The target was an ASCH domain-containing protein from Azospirillum, possibly a single domain of it, with the sequence MLDRKPLFVPLATSPYRWFESGTKTWELRRVGGQFQPKHLPAGRAATLSRGYSTPDRMRATVGRHVVGDHILDVLQAAGWKSVIPNATGPEEAIHLARQILGDKPGPFIGIEFKVSTCRGSADDLSA

The starting design was a 68-residue minibinder with the sequence NVSPEMRRRLRRYYGRVDERAARAQSLDREAEAMRVLNIYHEFFNAEPEDEESYAREQEESARALLAQ

Structure prediction before any mutation:
């Protein structure tokens, strides 16, 4: 069992706010570095950060993940609205995801993050 | 390792792109900000020794962005 420091997940302002509001629950990245299945066991702590040098940070827990060779496969498995909630439909979400990740081949990974909310969470004891 | 100069240049560029996207309420601008951040993060968080050629490729992409 490895004791891992939290996964650091920097986000642009809009996706940070989408996670904060609960409308976004999945993040889409290219497989590599810290975003590889071996680093993403369910339950691993994560820090969602607005950029790199701001105080705006949220605690989250890694949930499920999905790997695919094509952006479309991962976006469909995660649910496009859970990734890009402001898109008007799946076609726009696919277009934007390709713009975000570029033209290089995969593999790609979708990662579910369960944002911690003390106000909306059950009154269970801290784990 | 990430070059301090490259890091500063990308942070400034990203900051401008993110600010414009937030004001414009344009999904194309938001996607651009997300792309720039992803390049910077992959470059910053590449593990030493594992992916030298991958890190070099990401640096070339970052330099191309700044050349625009």
């Amino acid at each position: 069992m490895l004791d891992r420091k939290p996964l650091f997940v920097p986000l642009a302002t809009s996706p940070y706010r989408w996670f904060e509001s609960g409308t976004k629950t999945w993040e889409l990245r290219r497989v590599g570095g810290q975003f590889q299945p071996k680093h993403l066991p369910a339950g691993r702590a994560a820090t969602l950060s607005r950029g790199y040098s701001t105080p705006d940070r949220m605690r989250a827990t890694v949930g499920r993940h999905v790997v695919g060779d094509h952006i479309l496969d991962v976006l469909q498995a995660a649910g496009w609205k859970s990734v890009i909630p402001n898109a008007t439909g799946p076609e726009e979400a696919i277009h934007l995801a390709r713009q975000i990740l570029g033209d290089k081949p995969g593999p790609f990974i979708g990662i579910e993050f369960k944002v911690s909310t003390c106000r909306g969470s059950a009154d269970d004891l801290s784990a | 390792n990430v070059s301090p100069e490259m890091r500063r240049r990308l942070r400034r560029y990203y900051g401008r792109v993110d600010e414009r996207a937030a004001r414009a309420q344009s999904l194309d601008r938001e996607a651009e900000a997300m792309r720039v951040l992803n390049i910077y993060h992959e470059f910053f968080n590449a593990e030493p020794e594992d992916e030298e050629s991958y890190a070099r490729e990401q640096e070339e992409s970052a330099r191309a962005l700044l050349a625009q």

The site on the target included a strand carrying P10 and L11, the adjoining A12, and a helix bearing T13, S14, P15 and W18. Another helix contributed L96, Q99 and I100. The strand residue R29 led into a loop from V31 to Q36, and a separate loop presented Y52 and S53. All structures and effects described here were computed, and none rests on a binding measurement. Each variant was compared with its parent, the best design up to that point. The first parent was the starting design, which could not be placed reliably on the target.

The first variant combined L27->H and Y40->H, both in the binder's second helix, and predicted binding was reduced. Each replacement exchanged a largely hydrophobic side chain for a more polar imidazole. Since neither parent nor variant had a dependable placement, no contact could explain the difference, and the two replacements could not be judged separately.

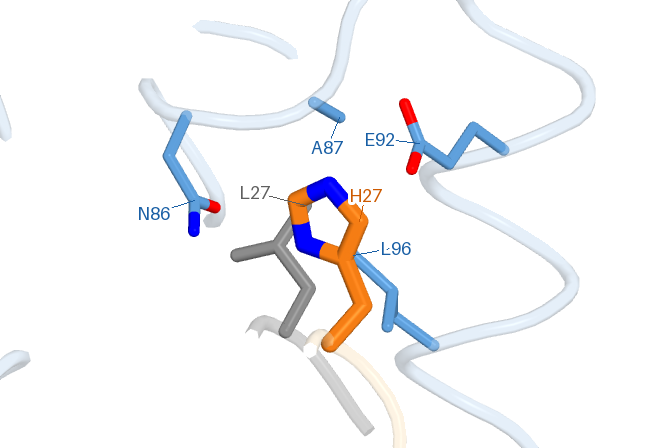
L27->H near target N86, A87, E92 and L96, with the old side chain in gray, the new one in orange and target residues in blue. Dashes in these pictures mark polar contacts in a single prediction; the discussion ignores those that don't recur across predictions.

R35->D, in the same helix, had a negative predicted effect. It reversed a charge and shortened the side chain, but the binding mode was uncertain before and after, leaving the cause unknown. The starting design remained the parent.

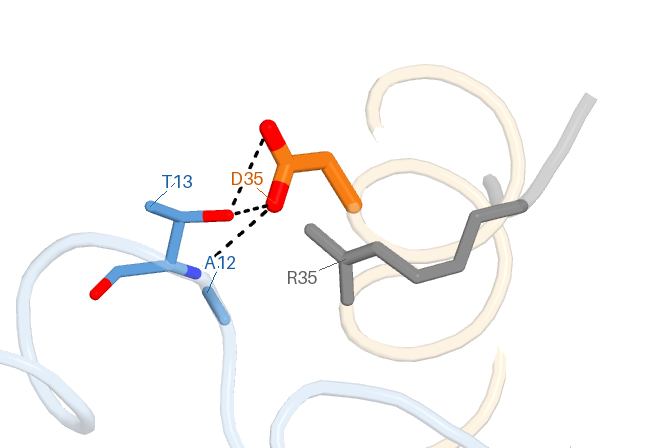
R35->D with target A12 and T13, the parent superposed on the variant's pose.

With R11->Y in the first helix and N38->I in the second, the modelled interface improved greatly. The binder now took up a well-defined position. Its Y11 lay against target Y52 and formed a hydrogen bond to target S53, while its I38 rested against target R29. A tyrosine plausibly suited the Y52 loop because it offered both an aromatic surface and a hydroxyl, and isoleucine could cover the aliphatic part of an arginine. This variant alone could not apportion the gain, and both replacements passed into the new parent.

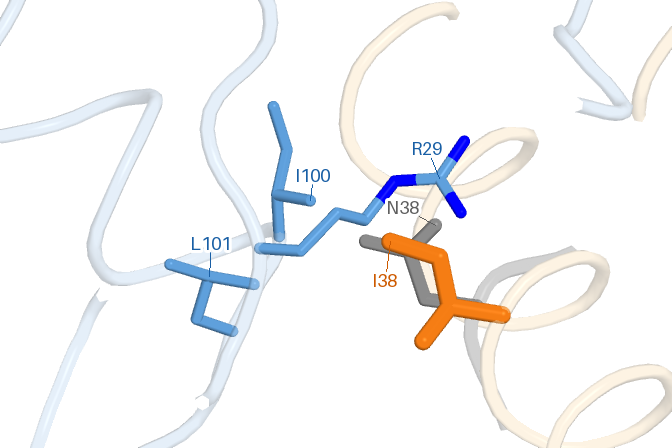
N38->I beside target R29, I100 and L101.

For M34->L, in the middle of the second helix, predicted binding was sharply reduced. The methionine had lain among target L11, A12, P15 and I100. Leucine kept the last three but no longer reached L11, and elsewhere binder D50 lost its hydrogen bond to target Q36. As both side chains are hydrophobic, shape was the likelier cause: a branched leucine may not follow a surface that a flexible, unbranched methionine can.

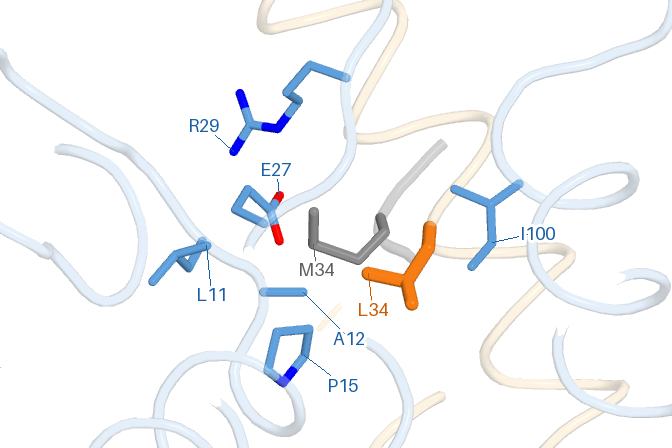
M34->L among target L11, A12, P15 and I100.

The replacement H41->K, further along that helix, had a strongly negative predicted effect. The histidine had fitted against target P10 and Y52 and made a hydrogen bond to target Q34, whereas the lysine variant could not be positioned with confidence. A flat ring with polar nitrogens can serve both kinds of partner at once, which a long, charged chain probably could not.

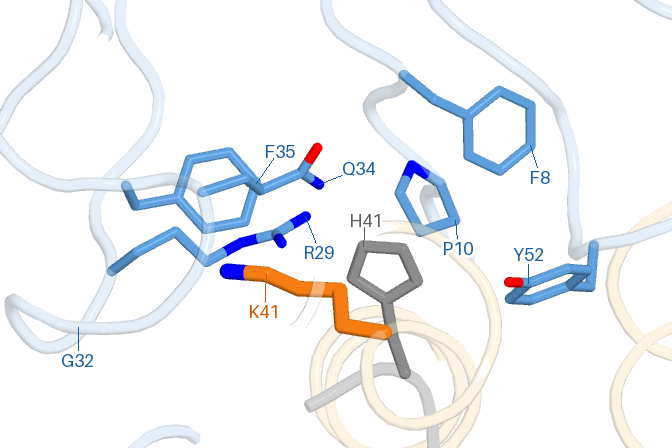
H41->K superposed on the parent's pose, near target P10, Q34, F35 and Y52.

The modelled interface deteriorated severely with D50->A, in the loop after the binder's second helix. The aspartate had been hydrogen-bonded to target Q36, and alanine made no persistent contact. The size of the loss suggested that this polar link helped to secure the binder's loop, although an effect on the loop's own conformation was also possible.

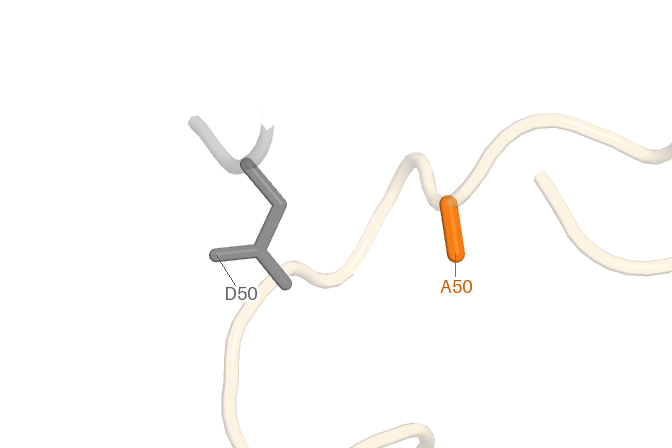
D50->A, the parent superposed on the variant's pose, with no target residue near enough to be drawn.

When A31->E was introduced into the second helix, predicted binding was greatly reduced. The alanine methyl had sat against target I100, and with glutamate the complex no longer had a reliable arrangement. A larger, charged group was presumably hard to accommodate so close to a hydrophobic side chain.

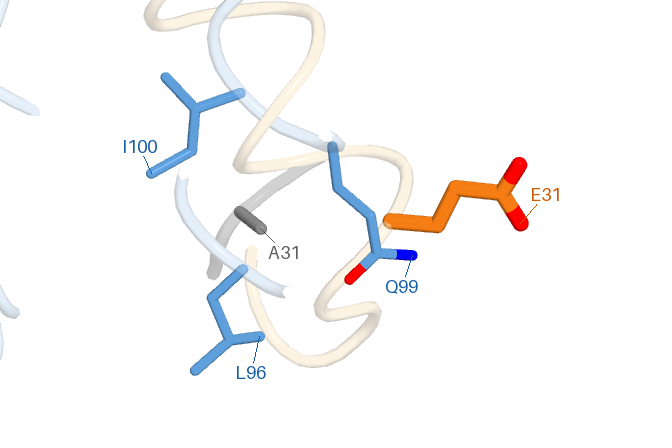
A31->E superposed on the parent's pose, facing target L96, Q99 and I100.

The predicted effect of A31->S together with Y40->F, both in the second helix, was strongly negative. In the parent, A31 had touched target I100 and Y40 had leaned on target Y52; the variant had no trustworthy placement. Serine added a hydroxyl beside a nonpolar surface, while phenylalanine kept the ring and removed a hydroxyl. A need for a small nonpolar residue at position 31 would fit both serine and glutamate, but the replacement at position 40 could equally have been responsible here.

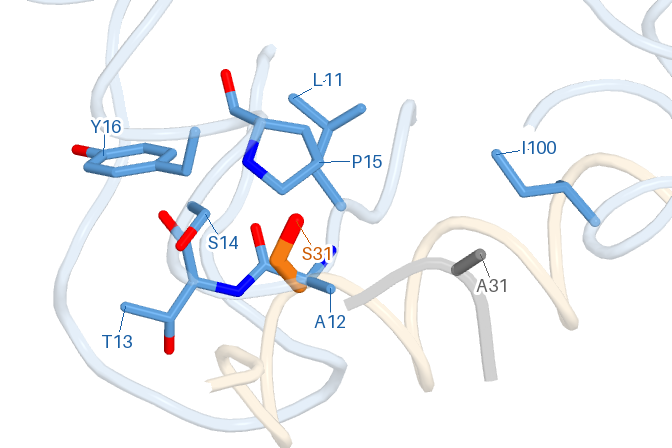
A31->S superposed on the parent's pose, with target A12, T13, S14, P15 and I100 among the residues drawn.

G15->E, in the first helix, improved predicted binding. The glycine had made no lasting contact, whereas the glutamate reached target S53 and formed a hydrogen bond. The backbone of binder D28 also gained a hydrogen bond to target Q99. A carboxylate is a good partner for a serine hydroxyl, and glutamate favors a helix more than glycine does, so either property may have helped. This variant became the parent.

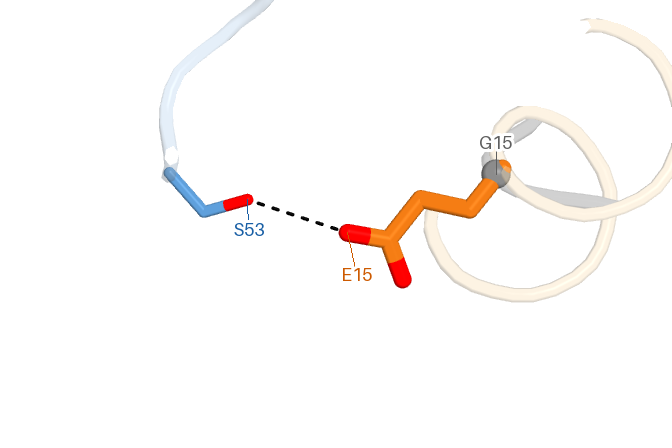
G15->E beside target S53.

After E30->T, in the second helix, predicted binding was essentially unchanged. The glutamate had lain against target S14 and hydrogen-bonded to it, while the shorter threonine touched target P15 instead. Nearby, binder M34 gained contact with target L11 and A12 and lost contact with W18. The hydrogen bond to S14 thus seemed dispensable, perhaps because the new packing compensated for it. The parent kept E30.

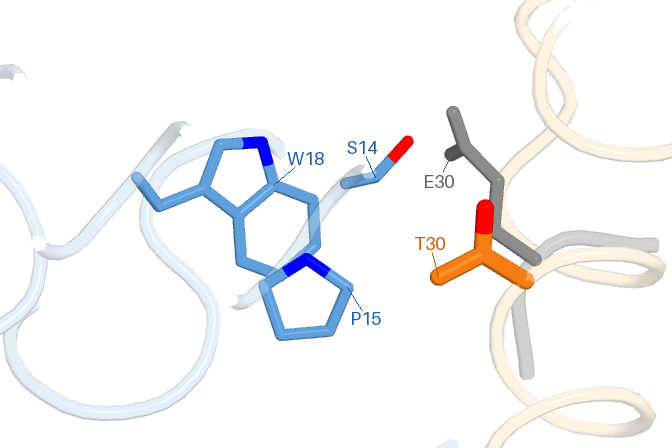
E30->T near target S14, P15 and W18.

The replacement I38->N restored the starting residue at this position in the second helix, and the predicted effect was positive. Like isoleucine, asparagine lay against target R29, but it added a hydrogen bond to that residue. An amide oxygen can accept a hydrogen bond from a guanidinium group, which a hydrocarbon side chain cannot. The result also suggested that the earlier gain from the paired replacements had come from Y11, although E15 had been added in the meantime. N38 was carried forward with Y11 and E15.

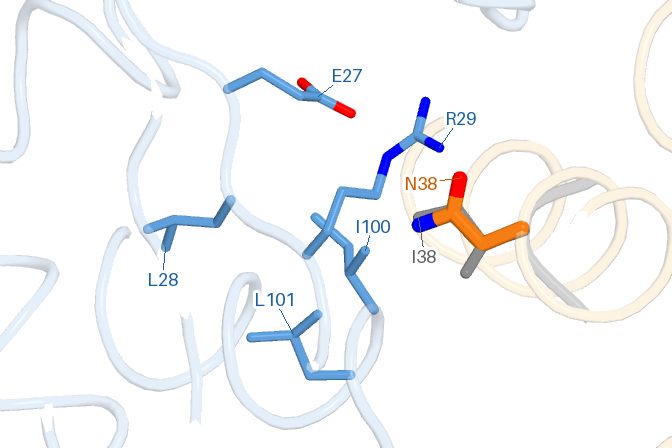
I38->N beside target E27, L28, R29 and I100.

M34->L was tested on this new parent, and the modelled interface deteriorated greatly. Here the methionine had been in contact with target P15, W18 and I100, and the leucine variant could not be located reliably on the target. The same result in two backgrounds strengthened the inference that hydrophobicity alone was insufficient at this position.

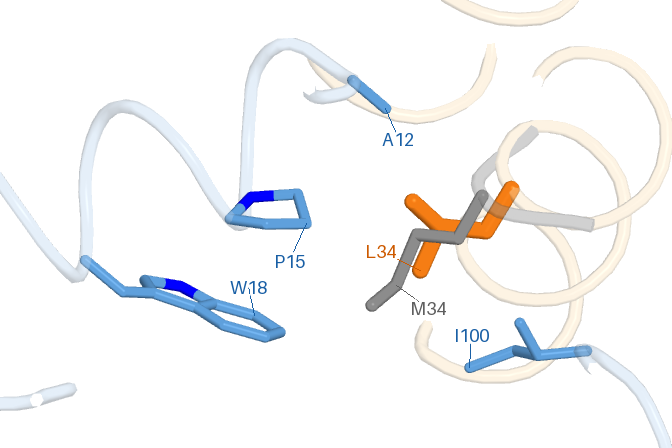
M34->L among target A12, P15, W18 and I100.

With F44->G, near the end of the second helix, predicted binding was severely reduced. The phenylalanine had no consistent contact with the target, yet the variant lost its defined binding mode. Interface contacts therefore did not explain the result. Removing a large ring and introducing a flexible glycine may have disturbed the binder's own packing or its helix.

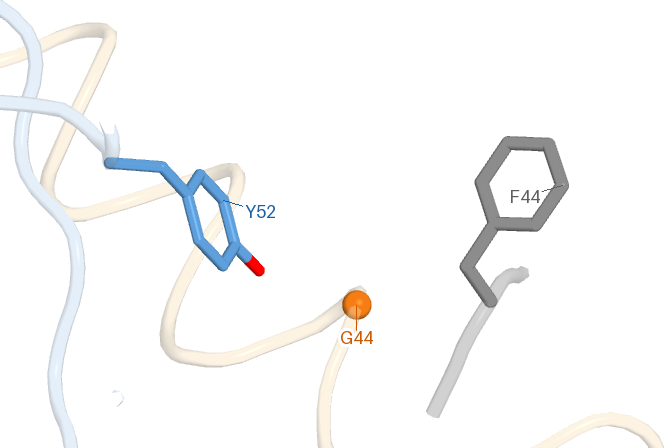
F44->G superposed on the parent's pose, near target Y52.

A large negative predicted effect followed M34->W. The tryptophan kept methionine's contacts with target P15, W18 and I100 and also touched S14. Elsewhere, binder R35 met target Q99, binder E42 formed a salt bridge with target R30, and binder E47 made a hydrogen bond to target Q36. However, binder Y11 lost its hydrogen bonds to the backbone of target Y52 and S53, and binder Y14 left target A12. The bulky indole appeared to shift the binder at the expense of its first helix. As with leucine, a less adaptable side chain seemed unable to substitute for methionine.

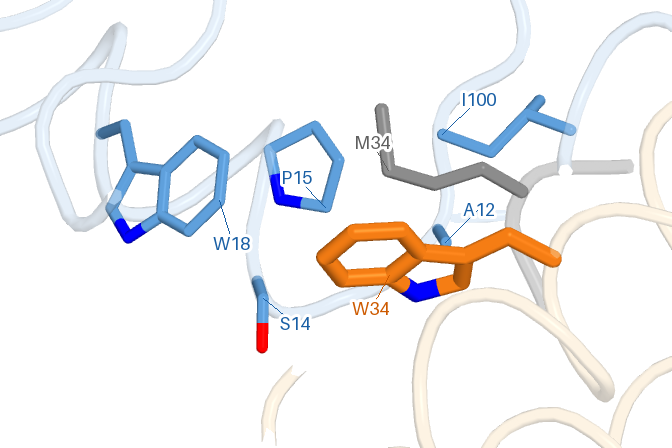
M34->W among target A12, S14, P15, W18 and I100.

The combination of E30->L and F44->G, both in the second helix, reduced predicted binding. Leucine touched target S14, P15 and W18 but gave up glutamate's hydrogen bond to S14, and position 44 stayed clear of the target. Binder Y11 gained a hydrogen bond to target S53, and binder D18 came against target A12, while the hydrogen bonds from the binder's D28 backbone to target Q99 and from binder N45 to target Y52 disappeared. The loss was milder than with F44->G alone, for reasons the contacts did not make clear.

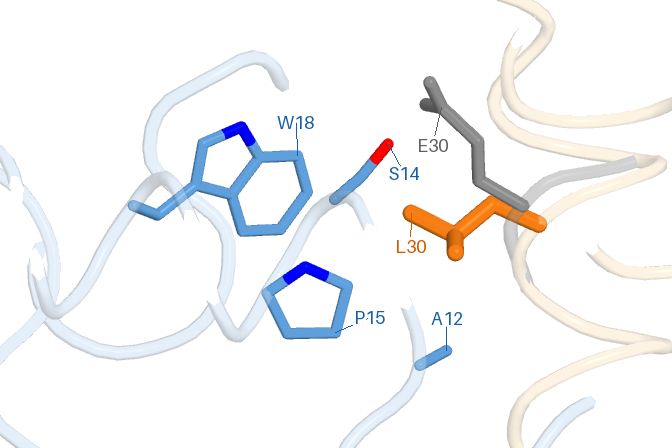
E30->L, from the variant also carrying F44->G, near target A12, S14, P15 and W18.

For E30->L on its own, the predicted effect was negative. Leucine again traded the hydrogen bond to target S14 for broader contact with target S14, P15 and W18. Binder H41 gained packing against target Q34, but the backbone of binder D28 again lost its bond to target Q99. Since threonine had been tolerated without bonding to S14, that missing bond was unlikely to be the whole explanation. The bulkier, wholly nonpolar leucine may instead have displaced this end of the helix a little.

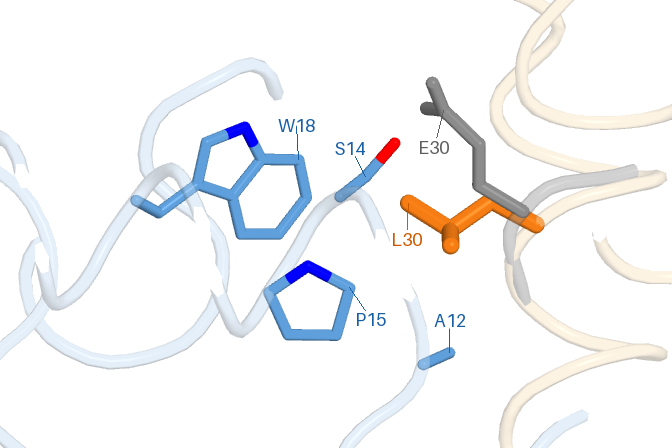
E30->L near target A12, S14, P15 and W18.

The modelled interface deteriorated with A64->E, in the binder's third helix. Neither alanine nor glutamate made a sustained contact with the target, so the contacts offered no explanation. An indirect effect of the added charge on an already acidic helix was conceivable.

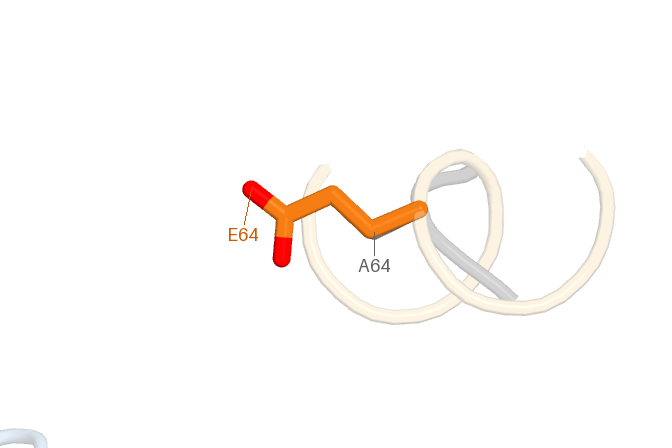
A64->E, with no target residue near enough to be drawn.

D18->R, in the first helix, greatly reduced predicted binding. The aspartate had nestled against target T13 and hydrogen-bonded to both its side chain and its backbone, whereas arginine found no stable partner. Binder E30 gained a hydrogen bond to the backbone of target S14, but binder Y11 lost its packing against target Y52 and its bonds to the backbone of Y52 and S53. A short carboxylate is well suited to accepting hydrogen bonds from a backbone amide and a hydroxyl at the start of a helix. The long, positive arginine could not take that role, and its introduction apparently loosened the binder's first helix from the target.

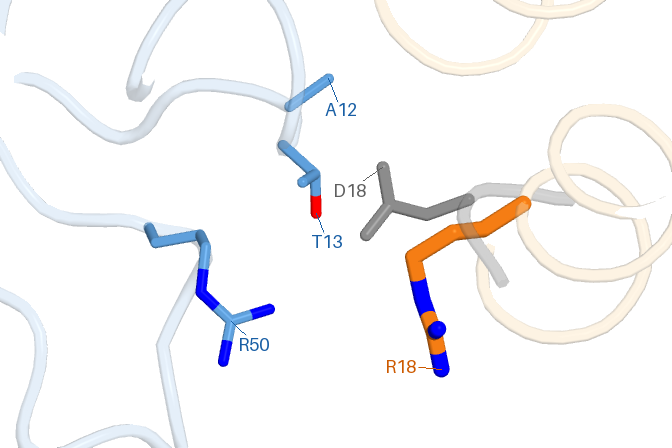
D18->R near target A12, T13 and R50.

The best design overall was therefore the one obtained with I38->N, which differed from the start only by R11->Y and G15->E. Its sequence was NVSPEMRRRLYRYYERVDERAARAQSLDREAEAMRVLNIYHEFFNAEPEDEESYAREQEESARALLAQ

Its predicted binding was greatly improved over that of the starting design, and its interface was modelled with confidence. The bond from binder E15 to target S53 was not among its consistent contacts, leaving the basis of that replacement's benefit uncertain.

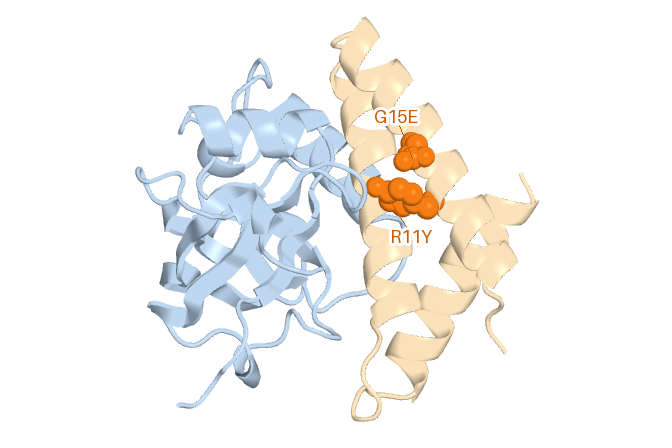
The final complex, with the target in pale blue, the binder in pale orange and the side chains that differ from the start as orange spheres.

Taken together, the predictions favored a binder that covered the target's hydrophobic patch with closely fitting side chains on its second helix. They preferred a flexible methionine at position 34, against target P15, W18 and I100, and a small alanine at position 31, against target Q99 and I100. Binder L27, against target W18, N86 and L96, and binder L37, against target P10, L11 and Y52, extended this surface, although neither was tested alone. Around target Y52 the predictions favored rings capable of hydrogen bonding, with tyrosine at binder position 11 and histidine at 41, accompanied by Y40. At the polar parts of the site they favored short hydrogen-bond acceptors on the binder: D18 for target T13, N38 for target R29 and D50 for target Q36. Glutamate was preferred to glycine at position 15, and position 30 accepted glutamate or threonine.

The predictions argued against branched or bulky residues at binder position 34, a large charged residue at 31, long positive side chains at 18 and 41, leucine at 30 and removal of the carboxylate at 50. They also favored keeping F44 and A64, whose replacement reduced predicted binding even though neither made a steady contact with the target.